Target, a 6-phosphogluconate dehydrogenase NADP-binding domain-containing protein from Pseudomonadota: MERIGFIGLGSQGGPMAERIAVAGYPLMLWARRADALAPFLEKGATAAPDIATLGAACDHVGICVVDDAGVAEIVDQLLPAMRPGSRIVIHSTILPDHCVALAERCAERGIAFLDAPVSGGGPAAAAGTLILMCGGAVDVFEAARPVLESFGGLIVRMGDVGAGQRAKIVNNALMAANMGLAHAAMEAGRALDLDGAALRDLIKASSGRSFGFEVYARLPTPGAFAHGAPLLRKDLGLLMASLPDDAGAEALSRAAMPFLSVACGD

Starting binder, a nanobody (VHH), numbered sequentially along the chain: QVQLVESGGGLVQPGGSLRLSCVDSRSIVGVNEHNWYRQAPGKERELVAALIDEWLDDYADSVKGRFTISRDNAKNTVYLQMRDLKPEDTAVYYCNLRIYRPDLRDPWGQGTQVTVSS

A model of the two together, with the target as the first chain:
Amino acid sequence: MERIGFIGLGSQGGPMAERIAVAGYPLMLWARRADALAPFLEKGATAAPDIATLGAACDHVGICVVDDAGVAEIVDQLLPAMRPGSRIVIHSTILPDHCVALAERCAERGIAFLDAPVSGGGPAAAAGTLILMCGGAVDVFEAARPVLESFGGLIVRMGDVGAGQRAKIVNNALMAANMGLAHAAMEAGRALDLDGAALRDLIKASSGRSFGFEVYARLPTPGAFAHGAPLLRKDLGLLMASLPDDAGAEALSRAAMPFLSVACGD
Amino acid sequence: QVQLVESGGGLVQPGGSLRLSCVDSRSIVGVNEHNWYRQAPGKERELVAALIDEWLDDYADSVKGRFTISRDNAKNTVYLQMRDLKPEDTAVYYCNLRIYRPDLRDPWGQGTQVTVSS
Repeated sequence: MERIGFIGLGSQGGPMAERIAVAGYPLMLWARRADALAPFLEKGATAAPDIATLGAACDHVGICVVDDAGVAEIVDQLLPAMRPGSRIVIHSTILPDHCVALAERCAERGIAFLDAPVSGGGPAAAAGTLILMCGGAVDVFEAARPVLESFGGLIVRMGDVGAGQRAKIVNNALMAANMGLAHAAMEAGRALDLDGAALRDLIKASSGRSFGFEVYARLPTPGAFAHGAPLLRKDLGLLMASLPDDAGAEALSRAAMPFLSVACGD
Repeated sequence: QVQLVESGGGLVQPGGSLRLSCVDSRSIVGVNEHNWYRQAPGKERELVAALIDEWLDDYADSVKGRFTISRDNAKNTVYLQMRDLKPEDTAVYYCNLRIYRPDLRDPWGQGTQVTVSS
């Protein structure tokens, strides 16, 4: 059995690590706060005194921390200690270019790399039903997959390194476009003198339905989407920057921006 | 087979607080919403609060500012924290998952009674 390290025991990472332990893998953990480790030690996991020790002891190291800087800091400490043929799997949502750069550093030392951002949040992590979007070489993906199945319900290889993060921006661009189309459809219904509440209920039950429409329909005004709108606009912007002059990306942006501009207060 | 189990209901005085819990005993892939509904006698079931994926927390106008939906990821539990309770909050409260998969039905809990009276 592979020896599994895991770093980042927050709202998603904690439940993911717990599922690895319940699956019966040899699990070594590191956490800044020692009290975060107690539940895992009860399930047979061990504590590393530092990140380098964890790196030296493990064949597979999963990372689920808040941001790009945290991932980079952890990788800096792991790489000098890890053995060639080991792998790092990043579950954190980080910029695709940062993912590629980290993978190149890993490759210089013979360390395999997989980006595997997740969808479904903490409840899905605890339930073992996360959706994982993976980027990496086929053999690296297949070697990691048994461990990922501890906490993943749907696990998809999207392509080479960074493809997982890029798949996430494509999905979010489509979400934004669907919300923009929902906005346009409801405005068209108003221009046709249709009852707004009835039209909303009709579309939710009909072939024009989408998850984006259902989120849009809950909003009293576009401005009520203040938390989500900047996130979707950012990811749409990343898609557009990645594919300048692409007709598909432009179509998604054109659909999304009338709503996003209003929701962001532009 | 029970998939969702609510708890935390009861009798409380006006101005009081309660916290409802909902535990999902069957790990379902594809859940997009974690919802609390309520149904008062003689009225239709109404949405009270929702966690809508990573995008939106939604609340009925009548509870906004008084109720908070949240989750405990380690316990696979969704909570409804109810503060400043009023007699009009008296209802059976249900948790519900919205699943964006055409092959599955959205599960509902059995409900927990909340009664607000002197």

All structures and changes in binding described here were predicted by computer, and none was measured.

## Design 1: D58T

The starting nanobody served as the first template. D58T replaced an aspartate in its CDR2 with a small, uncharged threonine. The template had no reliable placement on the target, so D58 had no known contacts.

The modelled interaction got weaker. The variant could not be placed reliably either, which left no structural explanation, and the edit was dropped.

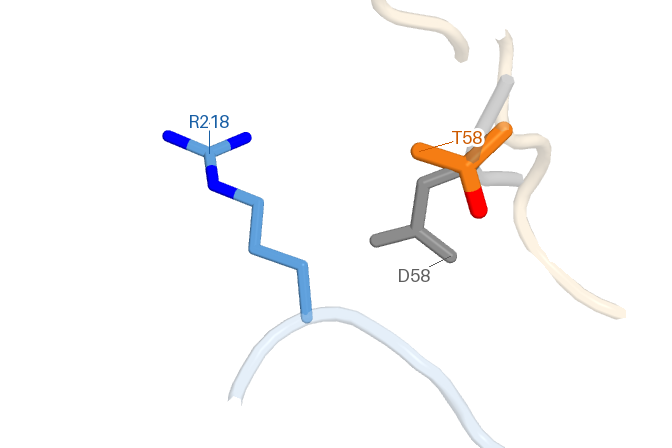
D58T beside target R218, with the old side chain in gray, the new one in orange and target residues in blue. In every panel, a dashed line is a polar contact in that particular model; the discussion ignores those that don't recur across predictions.

## Design 2: V29S

V29S exchanged a hydrophobic valine in CDR1 for a polar serine. What V29 touched was likewise uncertain.

This design had a weaker modelled interaction than the template, and valine stayed. Serine offers less nonpolar surface to bury, but with the binding mode still unsettled, that was only a possible cause.

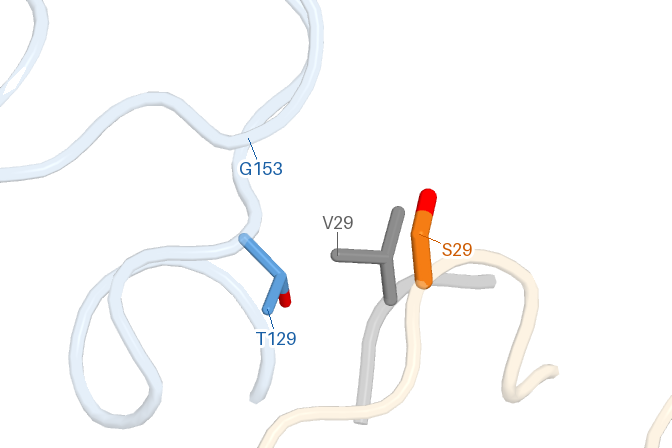
V29S with target residues T129 and G153.

## Design 3: Y100K

In CDR3, Y100K put a flexible, positively charged lysine in place of an aromatic ring whose partners were not yet defined.

The modelled interaction weakened, so the template was unchanged. K100 had no dependable contacts, and the loss of the ring could not be separated from the added charge.

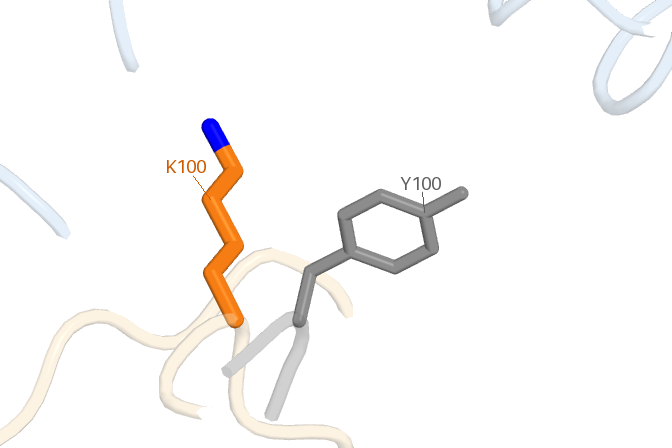
Y100K, with the old binder laid onto the new pose and no target residue near enough to draw.

## Design 4: V31P

V31P introduced proline into CDR1, at another valine with no assignable partner.

The modelled interaction got stronger, and this design became the template. The nanobody now had a credible position on the target, with P31 resting against F211, an aromatic residue in a target helix. Proline restricts the backbone and presents a nonpolar ring, so it may have both steadied the loop and supplied a surface that suited phenylalanine.

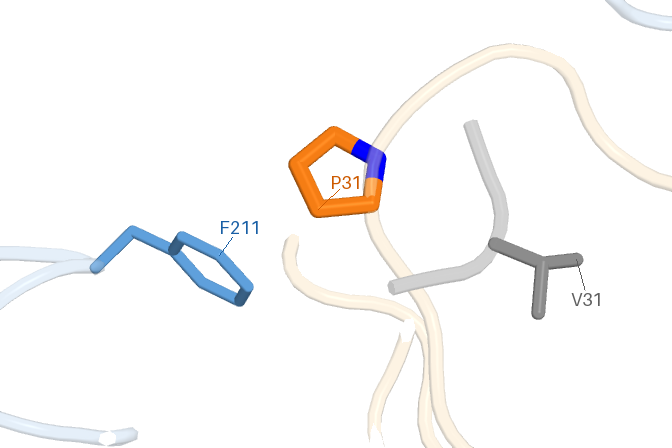
V31P next to target F211.

## Design 5: D53H

The binder's D53, in CDR2, also lay against target F211. D53H replaced its short acidic side chain with a bulkier imidazole ring.

The result was a weaker modelled interaction, and aspartate was retained. The variant no longer settled into a clear position. Histidine may have been too large for this spot, or the aspartate may have helped to shape the loop.

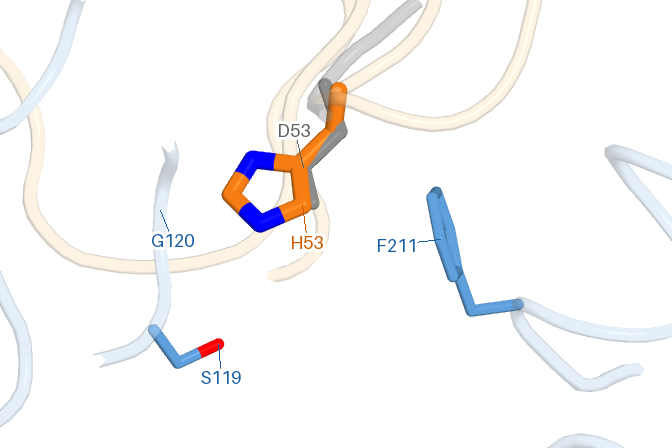
D53H among target residues S119, G120 and F211.

## Design 6: L56T

L56T shortened a CDR2 leucine to a more polar residue that branches close to the backbone. L56 had been in contact with target R218 and L219, where the helix carrying F211 runs into a loop.

Here the modelled interaction became weaker and the placement uncertain, so the edit was not kept. Threonine may have given up nonpolar contact without any compensating gain, or its branching may have suited the loop poorly.

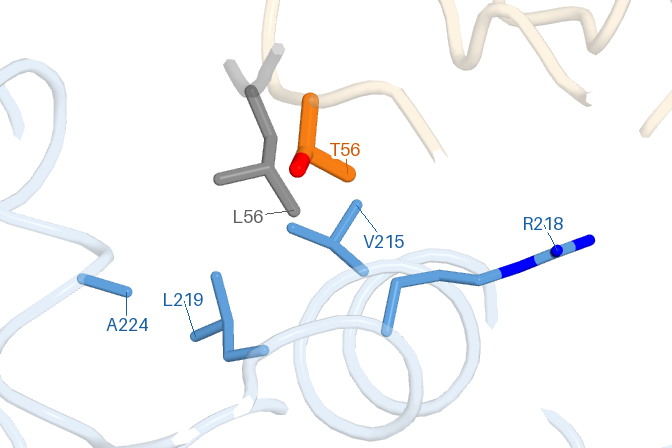
L56T with target residues V215, R218, L219 and A224.

## Design 7: V29I

V29I added one carbon to the binder's V29, which sat on a separate target patch formed by T129, I131 and G153.

The modelled interaction was essentially unchanged, and the template kept valine. I29 still met target I131 and G153 but traded T129 for L154. The extra carbon apparently shifted the contact without improving the fit.

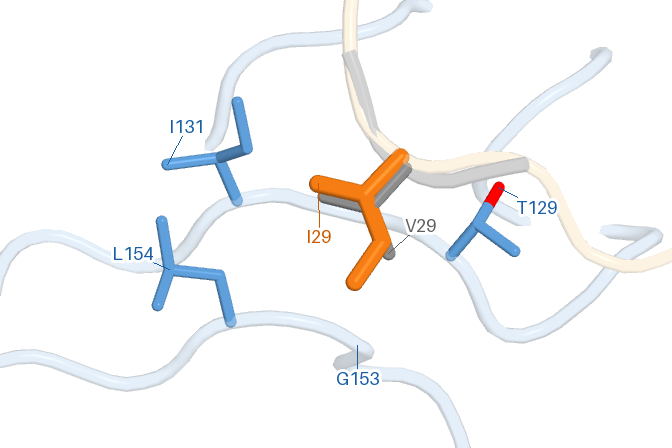
V29I with target residues T129, I131, G153 and L154.

## Design 8: I28L + P31D + E33R

This design combined three CDR1 edits, I28L + P31D + E33R. In the template, I28 only grazed target T129, P31 leaned on target F211, and E33 formed a salt bridge with target R218.

The modelled interaction got much weaker, and all three edits were discarded. No trustworthy binding mode remained. Aspartate removed the proline that had helped earlier, while arginine would have brought a positive charge toward the target's own arginine. Either could have done harm, but no single edit could be blamed.

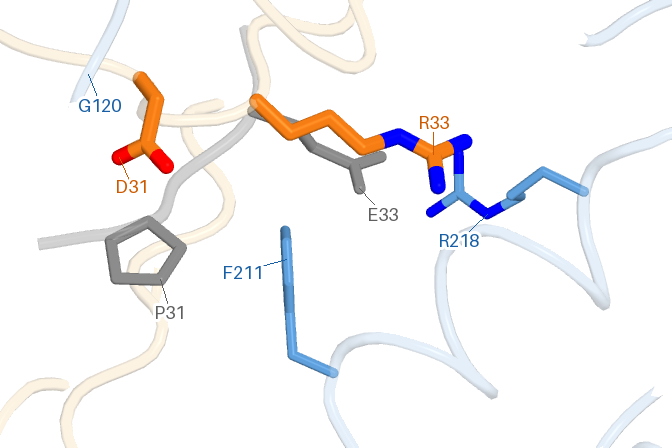
P31D and E33R near target G120, F211 and R218, with the variant laid onto the earlier design's pose.

## Design 9: E33R + Y100K

E33R + Y100K placed positive charges in both CDR1 and CDR3. E33 had been paired with target R218, and the ring of Y100 had lain against target F211 and E214.

Again the modelled interaction was far weaker, with no dependable placement, and the template stood. Repulsion from target R218 and loss of aromatic packing on F211 were both plausible causes. Y100K had been unfavorable alone in the starting nanobody, whereas E33R's own share remained unknown.

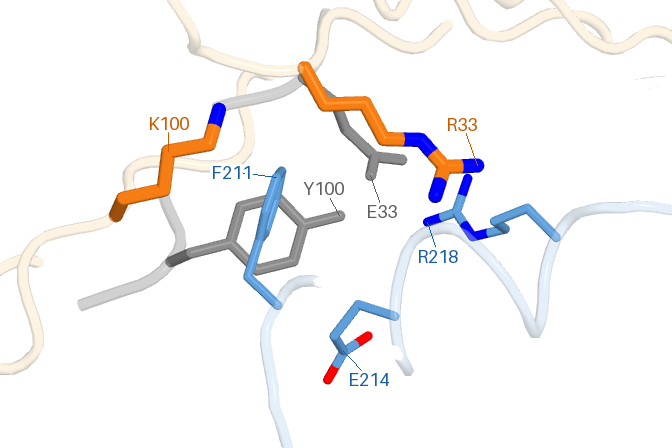
Y100K and E33R near target F211, E214 and R218, with the variant laid onto the earlier design's pose.

## Design 10: R98K

R98K swapped one basic residue for another in CDR3. R98 made a salt bridge with target E214 but also came close to the like charges of target K204 and R218.

The modelled interaction stayed about the same, so arginine remained. K98 preserved the bridge to E214 and no longer approached the two positive residues. That relief brought no clear benefit, and either basic side chain seemed adequate for the pairing.

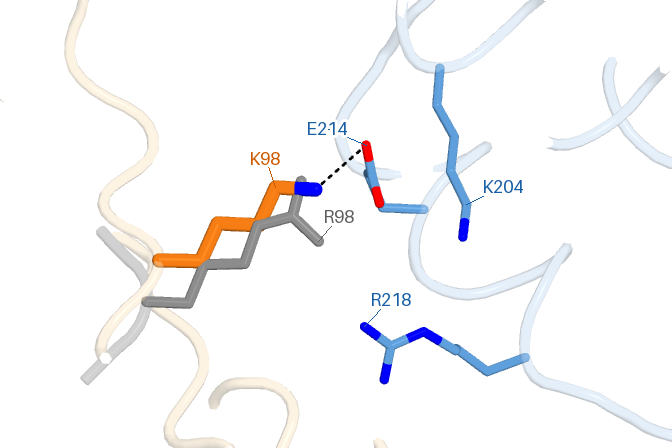
R98K with target residues K204, E214 and R218.

## Design 11: I28V + D58T

I28V + D58T altered two residues at the margin of the interface. The binder's I28 brushed target T129, and its D58 made only slight contact with target R218.

Together they strengthened the modelled interaction, and both entered the template. V28 and T58 kept the same faint contacts. Elsewhere, the binder's framework residue N73 reached target G122, while its E54 lost contact with target G121.

A small shift of the whole nanobody may have been involved, but the contacts did not explain the gain. D58T alone had been unfavorable in design 1, so either I28V was responsible or the effect of D58T depended on the surrounding sequence, which now included P31.

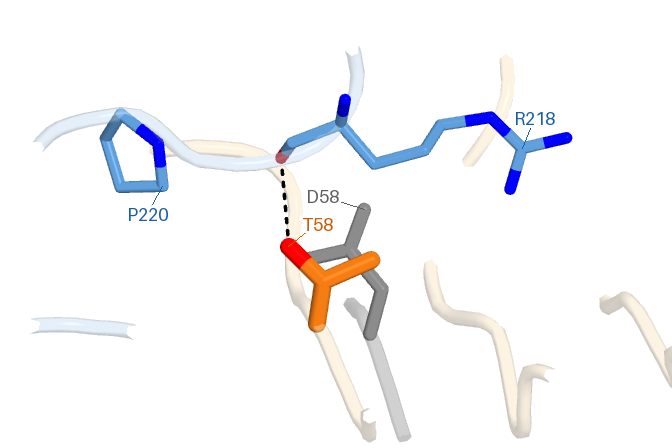
D58T beside target R218 and P220.

## Design 12: E33M + L56G + Y100F

E33M + L56G + Y100F changed one residue in each CDR. E33 held the salt bridge to target R218, L56 at this stage touched target V215 and L219, and Y100 lay on target F211 and E214.

A much stronger modelled interaction resulted, and all three edits were carried forward. M33 stretched along the target helix, touching F211, E214, V215 and R218. F100 kept the tyrosine's partners and added target S210, while G56 only skimmed target H227.

Neighboring binder residues also readjusted. N35 gained a hydrogen bond to target R218, T58 settled against that arginine, and I52 moved from it to target V215. D53 lost contact with target F211, and W55 with target G228.

Methionine's flexible, nonpolar chain plausibly suited a helix face made of hydrophobic residues and the aliphatic stems of charged ones. Glycine may have allowed CDR2 a flexibility that threonine had not. No edit could be credited individually, but neither the E33 salt bridge nor the L56 side chain was indispensable in this combination.

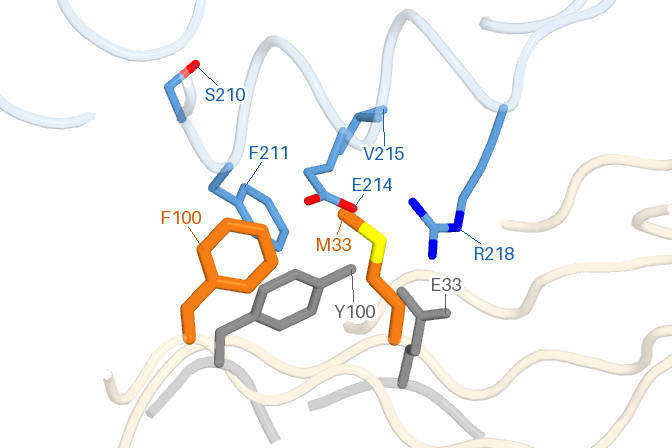
Y100F and E33M with target residues S210, F211, E214, V215 and R218.

## Design 13: I52L

I52L moved the branch point of a CDR2 side chain without changing its size. I52 had been resting on target V215.

The modelled interaction grew stronger, making this design the template. L52 lay against target R218 instead, and the binder's D53 recovered its contact with target F211. Since both isomers are hydrophobic, shape was the likely reason, with leucine fitting better along the arginine and letting the neighboring residue settle.

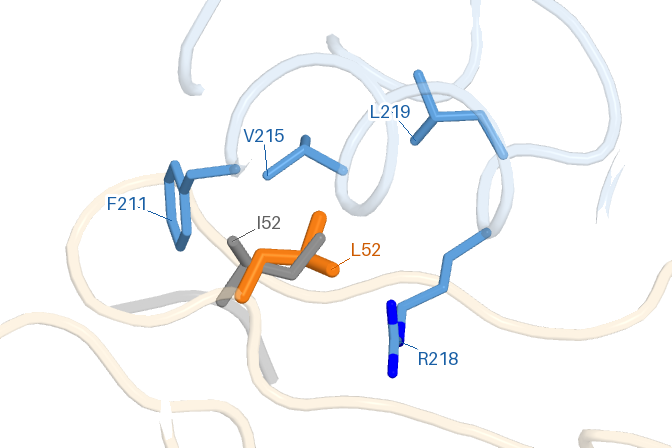
I52L with target residues F211, V215, R218 and L219.

## Design 14: V29I

V29I was made in the updated template, where the binder's V29 still contacted target T129, I131 and G153.

There was no appreciable change in the modelled interaction, and valine stayed. I29 touched target T129 and G153 but not I131, and the binder's L52 picked up target V215. As in design 7, the larger side chain seemed only to redistribute contacts.

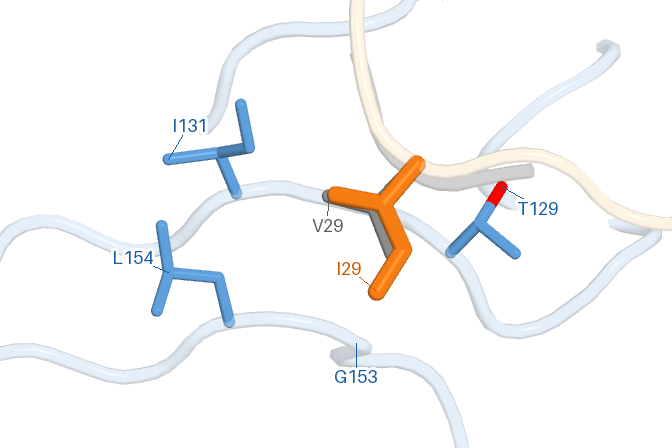
V29I with target residues T129, I131, G153 and L154.

## What the target wants from a binder

The best design overall was design 13, which carried I28V + V31P + E33M + I52L + L56G + D58T + Y100F. Its modelled interaction was far stronger than that of the starting nanobody, and its interface was predicted with confidence.

Final sequence: QVQLVESGGGLVQPGGSLRLSCVDSRSVVGPNMHNWYRQAPGKERELVAALLDEWGDTYADSVKGRFTISRDNAKNTVYLQMRDLKPEDTAVYYCNLRIFRPDLRDPWGQGTQVTVSS

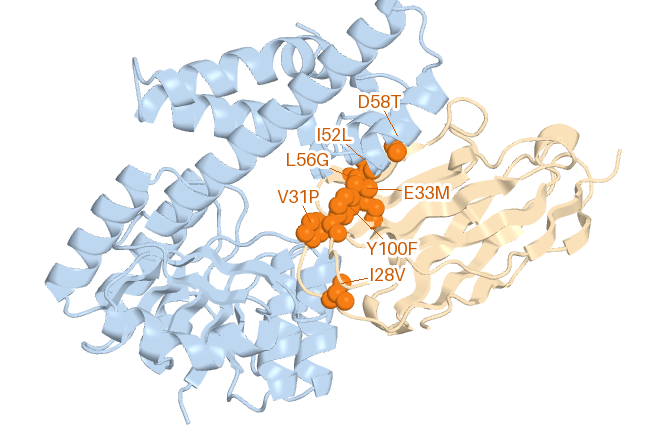
The final complex, with the target in pale blue, the binder in pale orange and side chains that differ from the start as orange spheres.

The predictions favored covering the target helix face of F211, E214, V215 and R218 with largely nonpolar side chains. On the binder, that meant proline at 31, leucine at 52 and, as part of a combined edit, methionine at 33 and phenylalanine at 100, accompanied by glycine at 56. Polar residues completed the fit: arginine or lysine at 98 paired with target E214, N35 hydrogen-bonded to target R218, and D53 lay against target F211.

Away from the helix, valine or isoleucine served equally at binder position 29. The binder's W55 nestled among target N172, M175, F211, F225 and L232, and its E54 hydrogen-bonded to the backbone of target G120. Framework residues L47, D61, R71 and N73 extended the interface. Apart from position 29, none of these was edited, so their importance was inferred from contacts alone.

The predictions disfavored histidine at binder position 53, threonine at 56 and, in the starting nanobody, serine at 29 and lysine at 100. Combinations containing arginine at 33 fared especially poorly, one of which also replaced P31 with aspartate. Overall, they favored close, well-shaped packing around target F211 and R218, with no added positive charge facing that arginine.